Researcher: The FAD-binding FR-type domain of Xenopus tropicalis cytochrome b5 reductase 4 presents a mixed surface of nonpolar side chains, lysines and exposed backbone. A binder has to cover the greasy parts while compensating any polar group it takes away from water.

The target sequence is: LYYRKCRLASKTDINYNTKLFCVQLPQGCHLQVPVGHHIYLKMNISGVDIVKPYTPVASCLLPDAQYSTFCNKQCLYLMIKIYPNGSITPHLENLTVGDYISISNPQGTFSSF

The starting minibinder, 77 residues long, is: GLREEIELSAYRLLAPVVQIHNPVKAEIKKNSGDKNSPIYKKLMRRDRKLNKISDKIIDFLADNFLPAGDYQDQKQQ

Computed backbone of the complex, before any changes:
């Protein structure tokens, strides 16, 4: 299990407490996460690494305008509900476009490193 | 498998709710200059209903398919 720093390309409200994050994969990286598989998000928060699993969402959830914005770049889309007392999601909510977050290789039967 | 099919079906149900919700959010932004106006209040009622619907679908996904991040922390409270 190892991590890559991925740039936050967009964050969009799904509803009042849930956001769609688009994280840009490094140049030349092709990442396929099969249905039923997941990645780990890692953030350093006050000197402590916090690690949580997330499953990327299918492209059919994406608004057309957001999808077209990233057509020339490799992105993962993560639907993330913000829990006010959560260890990672309040800090994810505070990220700005251009910030970096660490994303693991996929866990499951297939990896496209 | 059946489990993966159910998960995909939940996302397919969520997608049109988001598509309906996005224009409502845009109209709220356009009308936010007068929060006492009837149109703003009507938009906010629609926003609350759509938040309720999407929140139920999102909670179903969190309960059953562990996309979960902080979800486990919340359940222990």
């Amino acid at each position: 299990l190892y991590y890559r720093k991925c740039r936050l390309a967009s964050k969009t409200d799904i509803n009042y407490n849930t956001k769609l994050f688009c994280v840009q994969l490094p140049q030349g990286c092709h990442l396929q996460v099969p249905v039923g598989h997941h990645i780990y998000l890692k953030m350093n928060i006050s000197g402590v690494d916090i690690v949580k699993p997330y499953t990327p969402v299918a492209s059919c959830l994406l608004p057309d305008a957001q999808y077209s914005t990233f057509c020339n770049k490799q992105c993962l889309y993560l639907m993330i509900k913000i829990y006010p007392n959560g260890s990672i999601t309040p800090h994810l909510e505070n990220l700005t476009v251009g910030d970096y977050i660490s994303i693991s290789n996929p866990q499951g039967t297939f990896s496209s490193f | 498998g059946l489990r993966e099919e159910i998960e995909l079906s939940a996302y397919r149900l969520l997608a049109p709710v988001v598509q309906i919700h996005n224009p409502v959010k845009a109209e709220i932004k356009k009308n936010s200059g007068d929060k006492n106006s009837p149109i703003y209040k009507k938009l906010m009622r629609r926003d609350r209903k759509l938040n309720k619907i999407s929140d139920k679908i999102i909670d179903f996904l969190a309960d059953n398919f562990l996309p979960a991040g902080d979800y486990q922390d919340q359940k222990q409270q």

How do they meet?

Modeller: All structures and binding effects here are computed predictions and should not be taken as experimental findings. The binder's first helix lies against target V57, L61 and M79. Its second helix meets target N15, Y16 and K81, and the following loop runs past target P53 to the stretch from Y83 to T89.

Researcher: Would the binder variant D70->E bind better or worse than the starting design?

Modeller: Better, by prediction, so it becomes the running best. Both acids hydrogen-bond from the binder loop to the backbone of target S87, I88 and T89 and to the S87 and T89 hydroxyls. Glutamate gives up the salt bridge to target K52, and binder Y71 leaves target Y83, but binder P67 gains backbone hydrogen bonding with target T55. The longer side chain may let the loop settle differently.

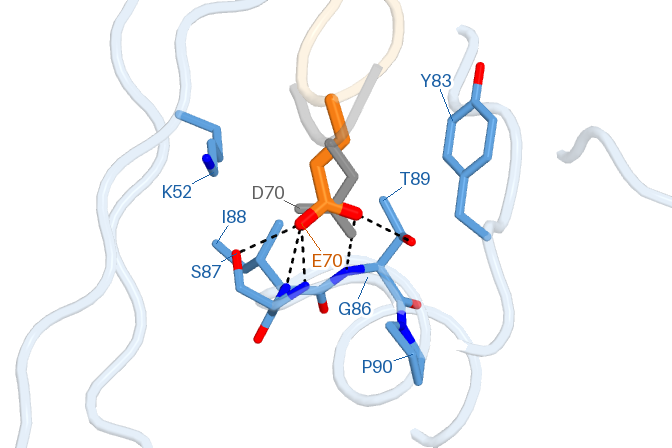
D70->E, with the old side chain gray, the new one orange, and target residues including K52, S87, I88 and T89 blue. Throughout, dashed lines are the polar contacts of just the one model drawn; only those that persist from model to model count as bonds in the text.

Researcher: Is D59->A deleterious to binding?

Modeller: Yes, it is predicted to be deleterious. Binder D59, on the second helix, forms a salt bridge with target K81, whereas alanine makes no lasting contact. The backbone pairing of binder P67 with target T55 also goes. Losing the charge partner probably contributes.

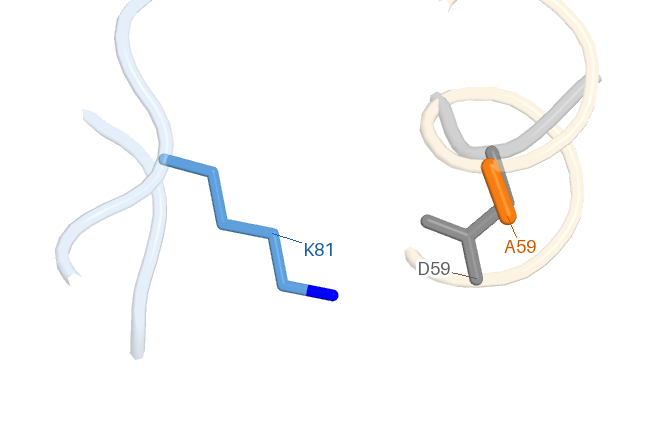
D59->A beside target K81.

Researcher: Is the N51->E variant going to bind worse?

Modeller: Yes, far worse in the prediction. Binder N51, on the second helix, rests against target Y16 and hydrogen-bonds to its backbone. The glutamate variant cannot be placed reliably, so its contacts are unknown. Plausibly, this spot needs an amide's hydrogen-bond donor, which a carboxylate lacks.

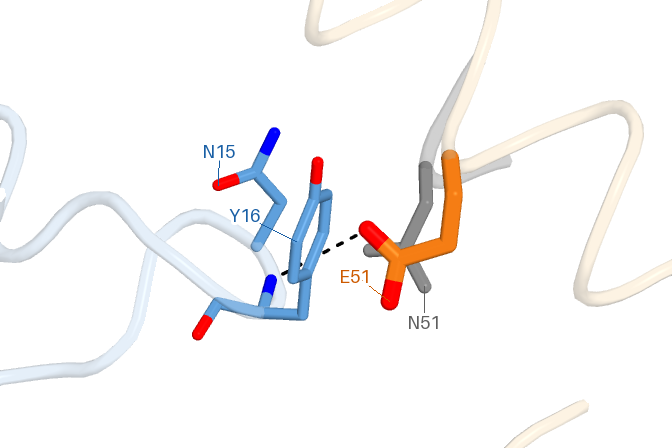
N51->E with target N15 and Y16.

Researcher: Would Y11->R bind better or worse than the running best?

Modeller: Worse, as modelled. From the first helix, the tyrosine covers target V57, A58 and L61, while arginine keeps only V57. A broad ring seems to suit this nonpolar patch better than a flexible, charged chain.

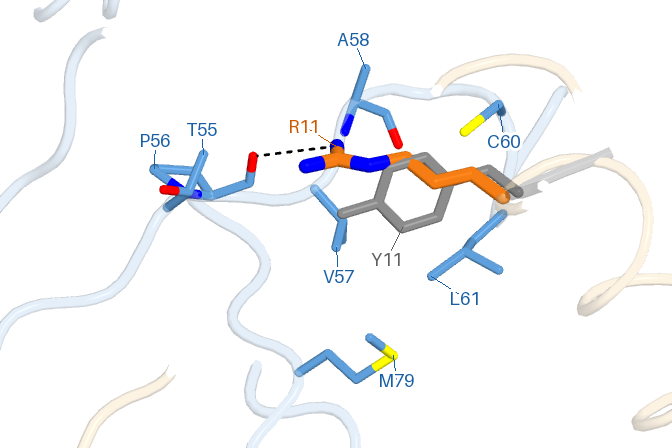
Y11->R among target residues including V57, A58, L61 and M79.

Researcher: Is A15->L deleterious?

Modeller: Yes, predicted binding suffers. Binder A15, on the first helix, sits against target L61. Leucine meets target P63 instead, and neighbouring binder L14 loses its own contact with target L61. The added bulk may hold the helix away from that residue.

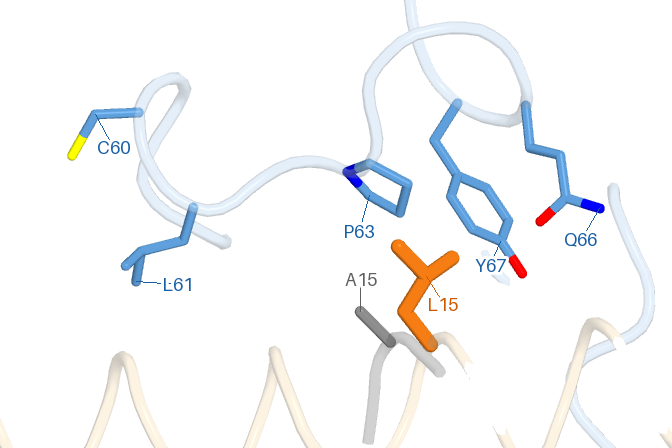
A15->L near target C60, L61 and P63.

Researcher: Is A15->I going to bind worse than the running best?

Modeller: Yes, it is expected to. Isoleucine retains alanine's contact with target L61 and adds target P63, yet binder L14 again parts from target L61. Both larger side chains appear to gain their reach at a neighbour's expense.

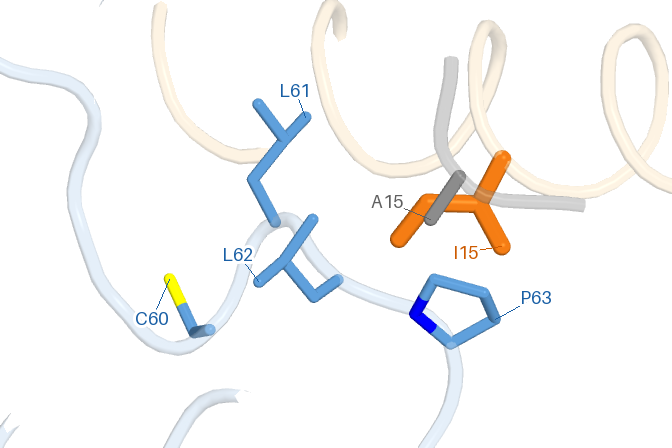
A15->I with target C60, L61, L62 and P63.

Researcher: Would N51->L bind better or worse?

Modeller: Far worse, by prediction, with no dependable bound arrangement. Leucine is close to asparagine in size, but its side chain cannot hydrogen-bond to the backbone of target Y16. Together with the glutamate result, this suggests that the amide's polar chemistry is what matters.

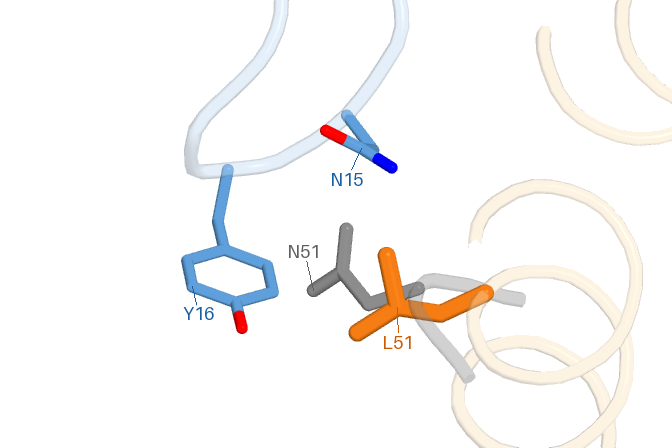
N51->L beside target N15 and Y16.

Researcher: Does L8->F harm binding?

Modeller: Yes, the model finds it harmful. Binder L8, on the first helix, only grazes target A58 and C60, and phenylalanine finds no stable partner. The backbone pairing of binder P67 with target T55 disappears, though the local contacts do not explain why.

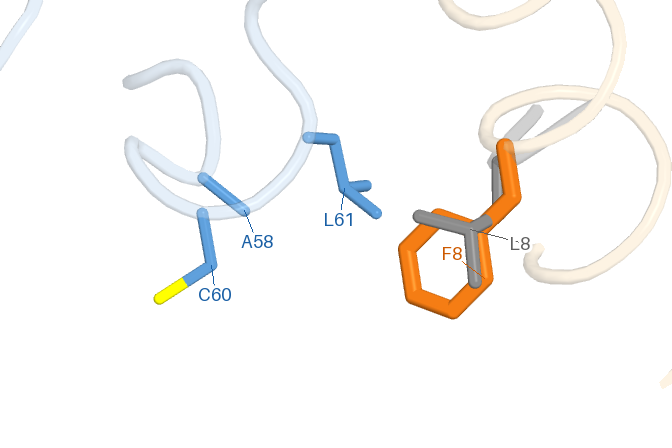
L8->F near target A58, C60 and L61.

Researcher: Is the L14->D variant going to bind worse?

Modeller: Yes, predicted binding is far worse. Binder L14 lies against target L61 and M79, and with aspartate the model finds no trustworthy placement for the binder. Burying a charge against those nonpolar side chains would probably cost hydration with little in return.

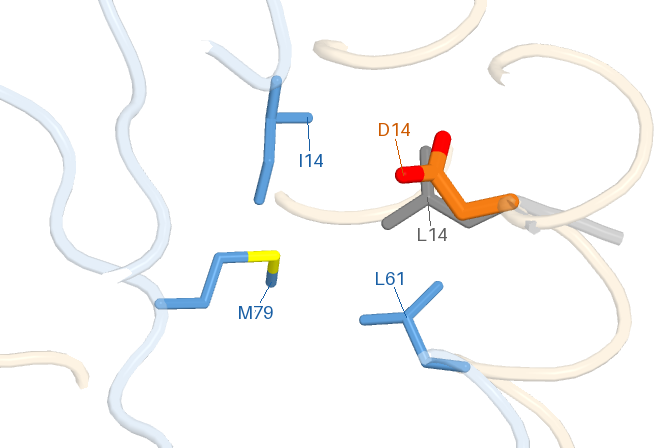
L14->D, with the variant laid onto the earlier design's pose, beside target I14, L61 and M79.

Researcher: Would P67->L bind better or worse than the running best?

Modeller: Better, as computed, and it is carried forward alongside E70. This loop leucine keeps proline's contacts with target H38 and P53 and its backbone hydrogen bonding to target T55, while also reaching target Y54. Binder A15, Q19 and L66 gain contacts with target L62, P63 and T55, respectively. Meanwhile binder L14 leaves target M79, and binder K25 loses its bond to the target D13 backbone. Fuller nonpolar coverage around the paired backbones may account for the gain.

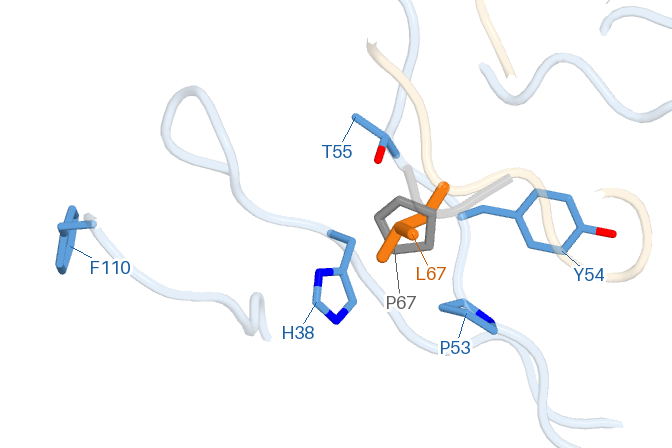
P67->L with target H38, P53, Y54 and T55.

Researcher: Is A62->I deleterious?

Modeller: No, it is predicted to be neutral, and alanine stays. Binder A62, on the second helix, has no persistent target contact, and isoleucine merely brushes target K81. Other contacts appear, including binder L61 with target M79, while binder Q19 leaves target P63, with no evident net benefit.

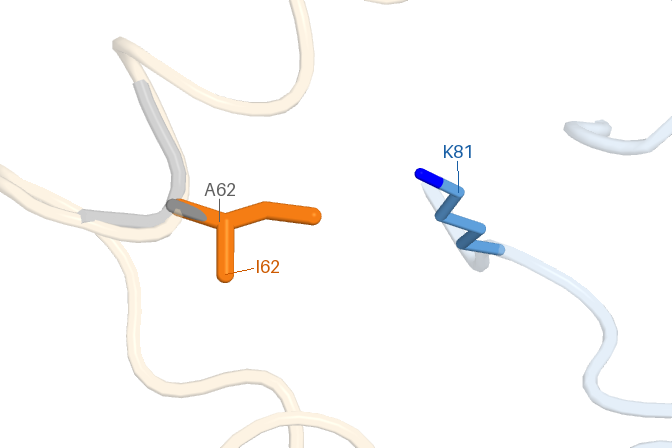
A62->I beside target K81.

Researcher: Is I58->V going to bind worse?

Modeller: No, about equally in the model, so the running best stands. Valine touches target T18 and M79 from the second helix, as isoleucine does. Binder L61 picks up target M79, and binder A15 loses target L62. Isoleucine's extra carbon seems dispensable.

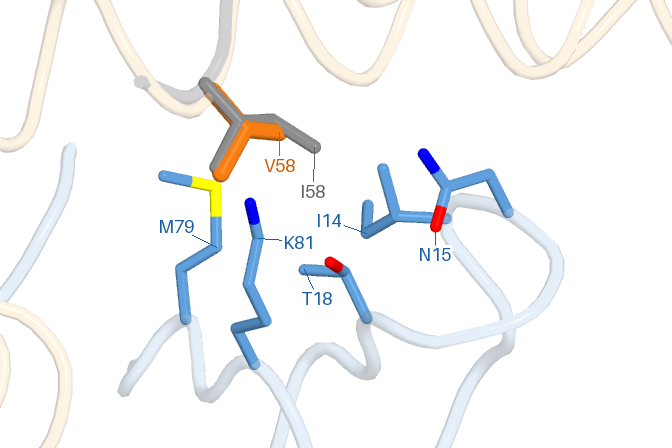
I58->V among target residues including T18, M79 and K81.

Researcher: Would L8->Y bind better or worse?

Modeller: Neither; predicted binding is about the same, and leucine stays. In the running best, binder L8 contacts target L61. Tyrosine holds no contact, and binder A15 loses target L62. Neither aromatic tried here engages the target, though their outcomes differ, possibly because the surrounding design has changed.

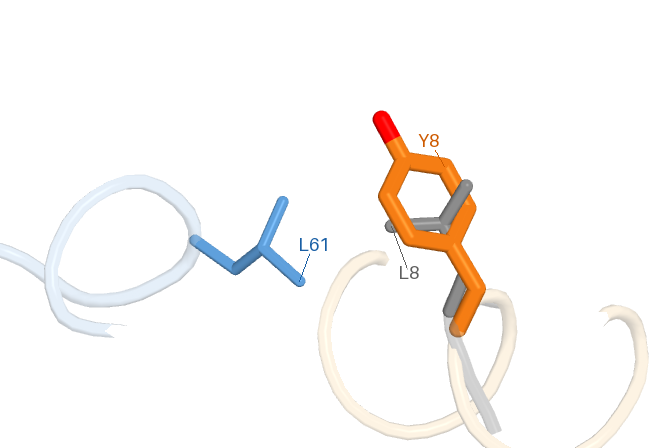
L8->Y beside target L61.

Researcher: Is the substitution E70->W deleterious?

Modeller: Yes, by prediction. Glutamate's hydrogen-bond network with target S87, I88 and T89 vanishes, and tryptophan settles against nothing on the target. The binder shifts, so that its Y11 and L14 meet target M79 while its I58 leaves that residue. A bulky ring apparently cannot replace a carboxylate among backbone amides and hydroxyls.

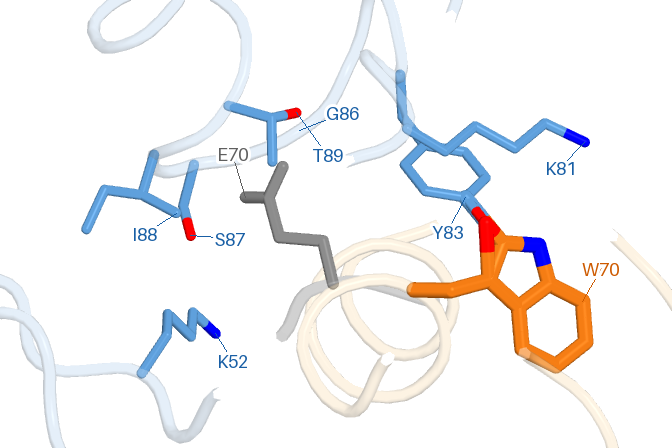
E70->W with target residues including Y83, S87, I88 and T89.

Researcher: Is the reversion E70->D going to bind worse?

Modeller: No, it is expected to bind about equally, and E70 is retained. Aspartate preserves the hydrogen bonds to target S87, I88 and T89, although it no longer lies against target K52. Glutamate's earlier advantage is not evident with binder L67 present, which suggests that the carboxylate matters more than its reach.

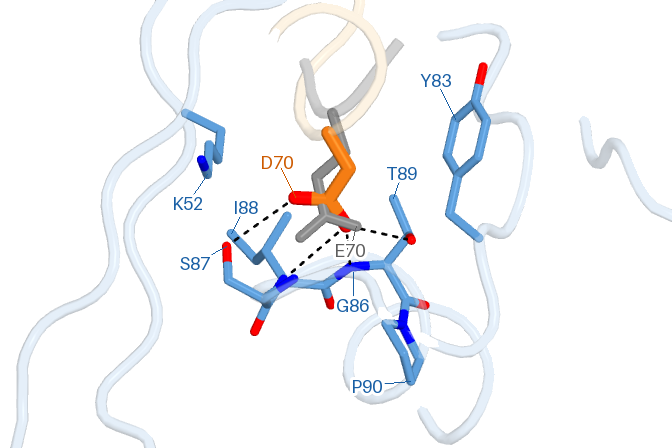
E70->D near target K52, Y83, S87, I88 and T89.

Researcher: Would I58->L bind better or worse than the running best?

Modeller: Worse, as modelled. Leucine still contacts target T18 and M79. Binder A15 loses target L62, but that also happens in neutral variants, so the contacts do not explain the result. Since valine is tolerated, branching close to the backbone may fit best here.

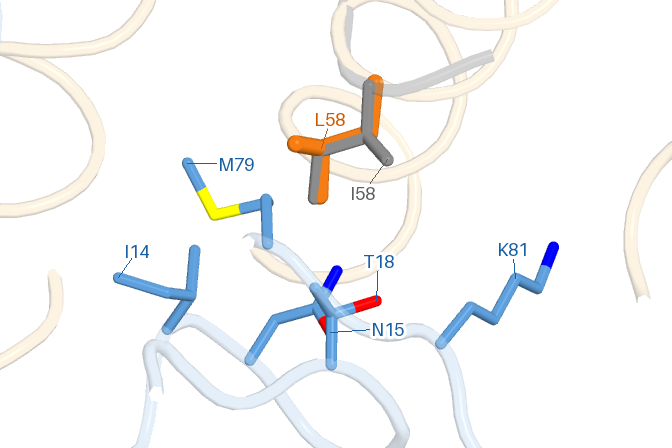
I58->L with target residues including T18, M79 and K81.

Researcher: Is A68->D deleterious to binding?

Modeller: No, it is predicted to be advantageous, and it joins L67 and E70 in the running best. Alanine in this loop position only skims target P53 and Y54. Aspartate hydrogen-bonds to the backbone of target K81, presumably accepting from its amide NH. That appears to outweigh the loss of contact between binder A15 and target L62.

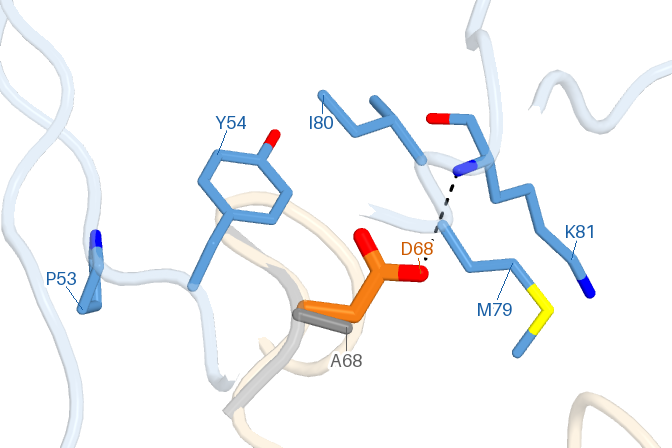
A68->D among target P53, Y54, M79, I80 and K81.

Researcher: Is the D68->N variant going to bind worse?

Modeller: Yes, worse by prediction. Asparagine loses the bond to the target K81 backbone and makes only glancing contact with that residue and target P53, Y54, M79 and I80. The side chains are similar in shape, so aspartate's charge, which makes it a stronger acceptor, is the likely difference.

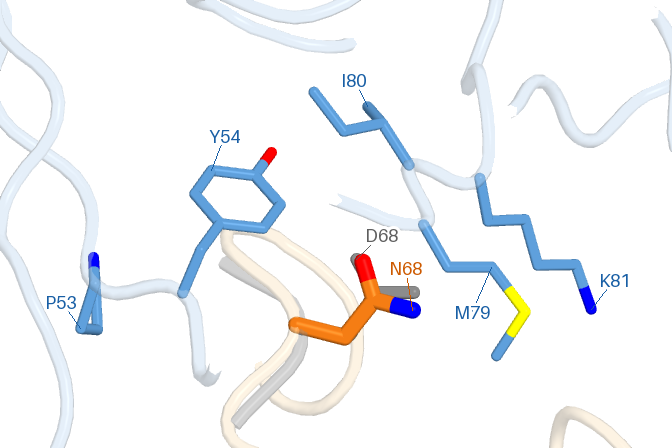
D68->N with target P53, Y54, M79, I80 and K81.

Researcher: Would A15->S bind better or worse?

Modeller: Neither; computed binding is about the same, so alanine stays. Binder A15 now has only slight contact with target C60 and L61. Serine adds a hydrogen bond to the target L61 backbone, which may just repay the cost of taking its hydroxyl from water. Its small size probably explains why it is tolerated where leucine and isoleucine are not.

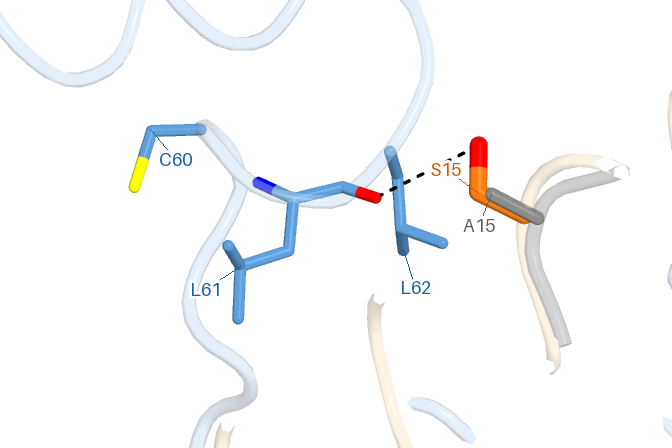
A15->S beside target C60, L61 and L62.

Researcher: Which design is best overall?

Modeller: The one carrying P67->L, A68->D and D70->E. It is predicted to bind far better than the start, and its interface is modelled with confidence.

Its sequence is: GLREEIELSAYRLLAPVVQIHNPVKAEIKKNSGDKNSPIYKKLMRRDRKLNKISDKIIDFLADNFLLDGEYQDQKQQ

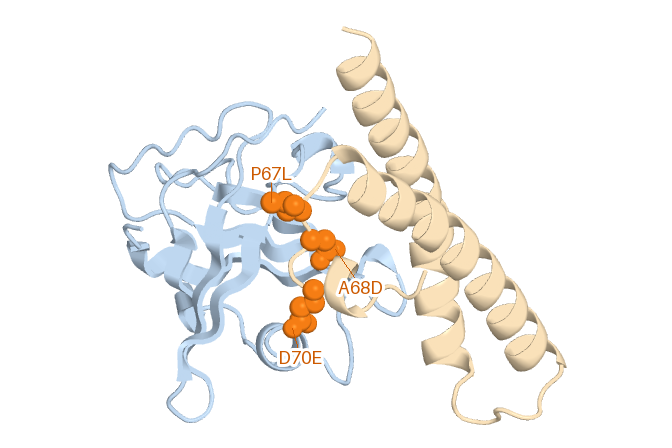
The whole final complex, with the target pale blue, the binder pale orange, and the side chains changed by P67->L, A68->D and D70->E as orange spheres.

Researcher: What does this target want from a binder?

Modeller: On the binder's first helix, the predictions favor aromatic Y11 and nonpolar L14 over the patch around target L61, with a small residue at 15. On the second, they favor the N51 amide at target Y16, isoleucine or valine at 58 against target T18 and M79, and an acid at 59 for target K81.

In the binder loop, they favor leucine at 67, whose backbone pairs with target T55, aspartate at 68 for the target K81 backbone, and either acid at 70 for target S87 through T89.

The largest predicted penalties come from putting aspartate at binder position 14, or glutamate or leucine at 51. The predictions also discourage arginine at 11, bulk at 15, leucine at 58, and removing the carboxylates at 59, 68 or 70. The larger side chains tried at 8 and 62 bring no expected gain.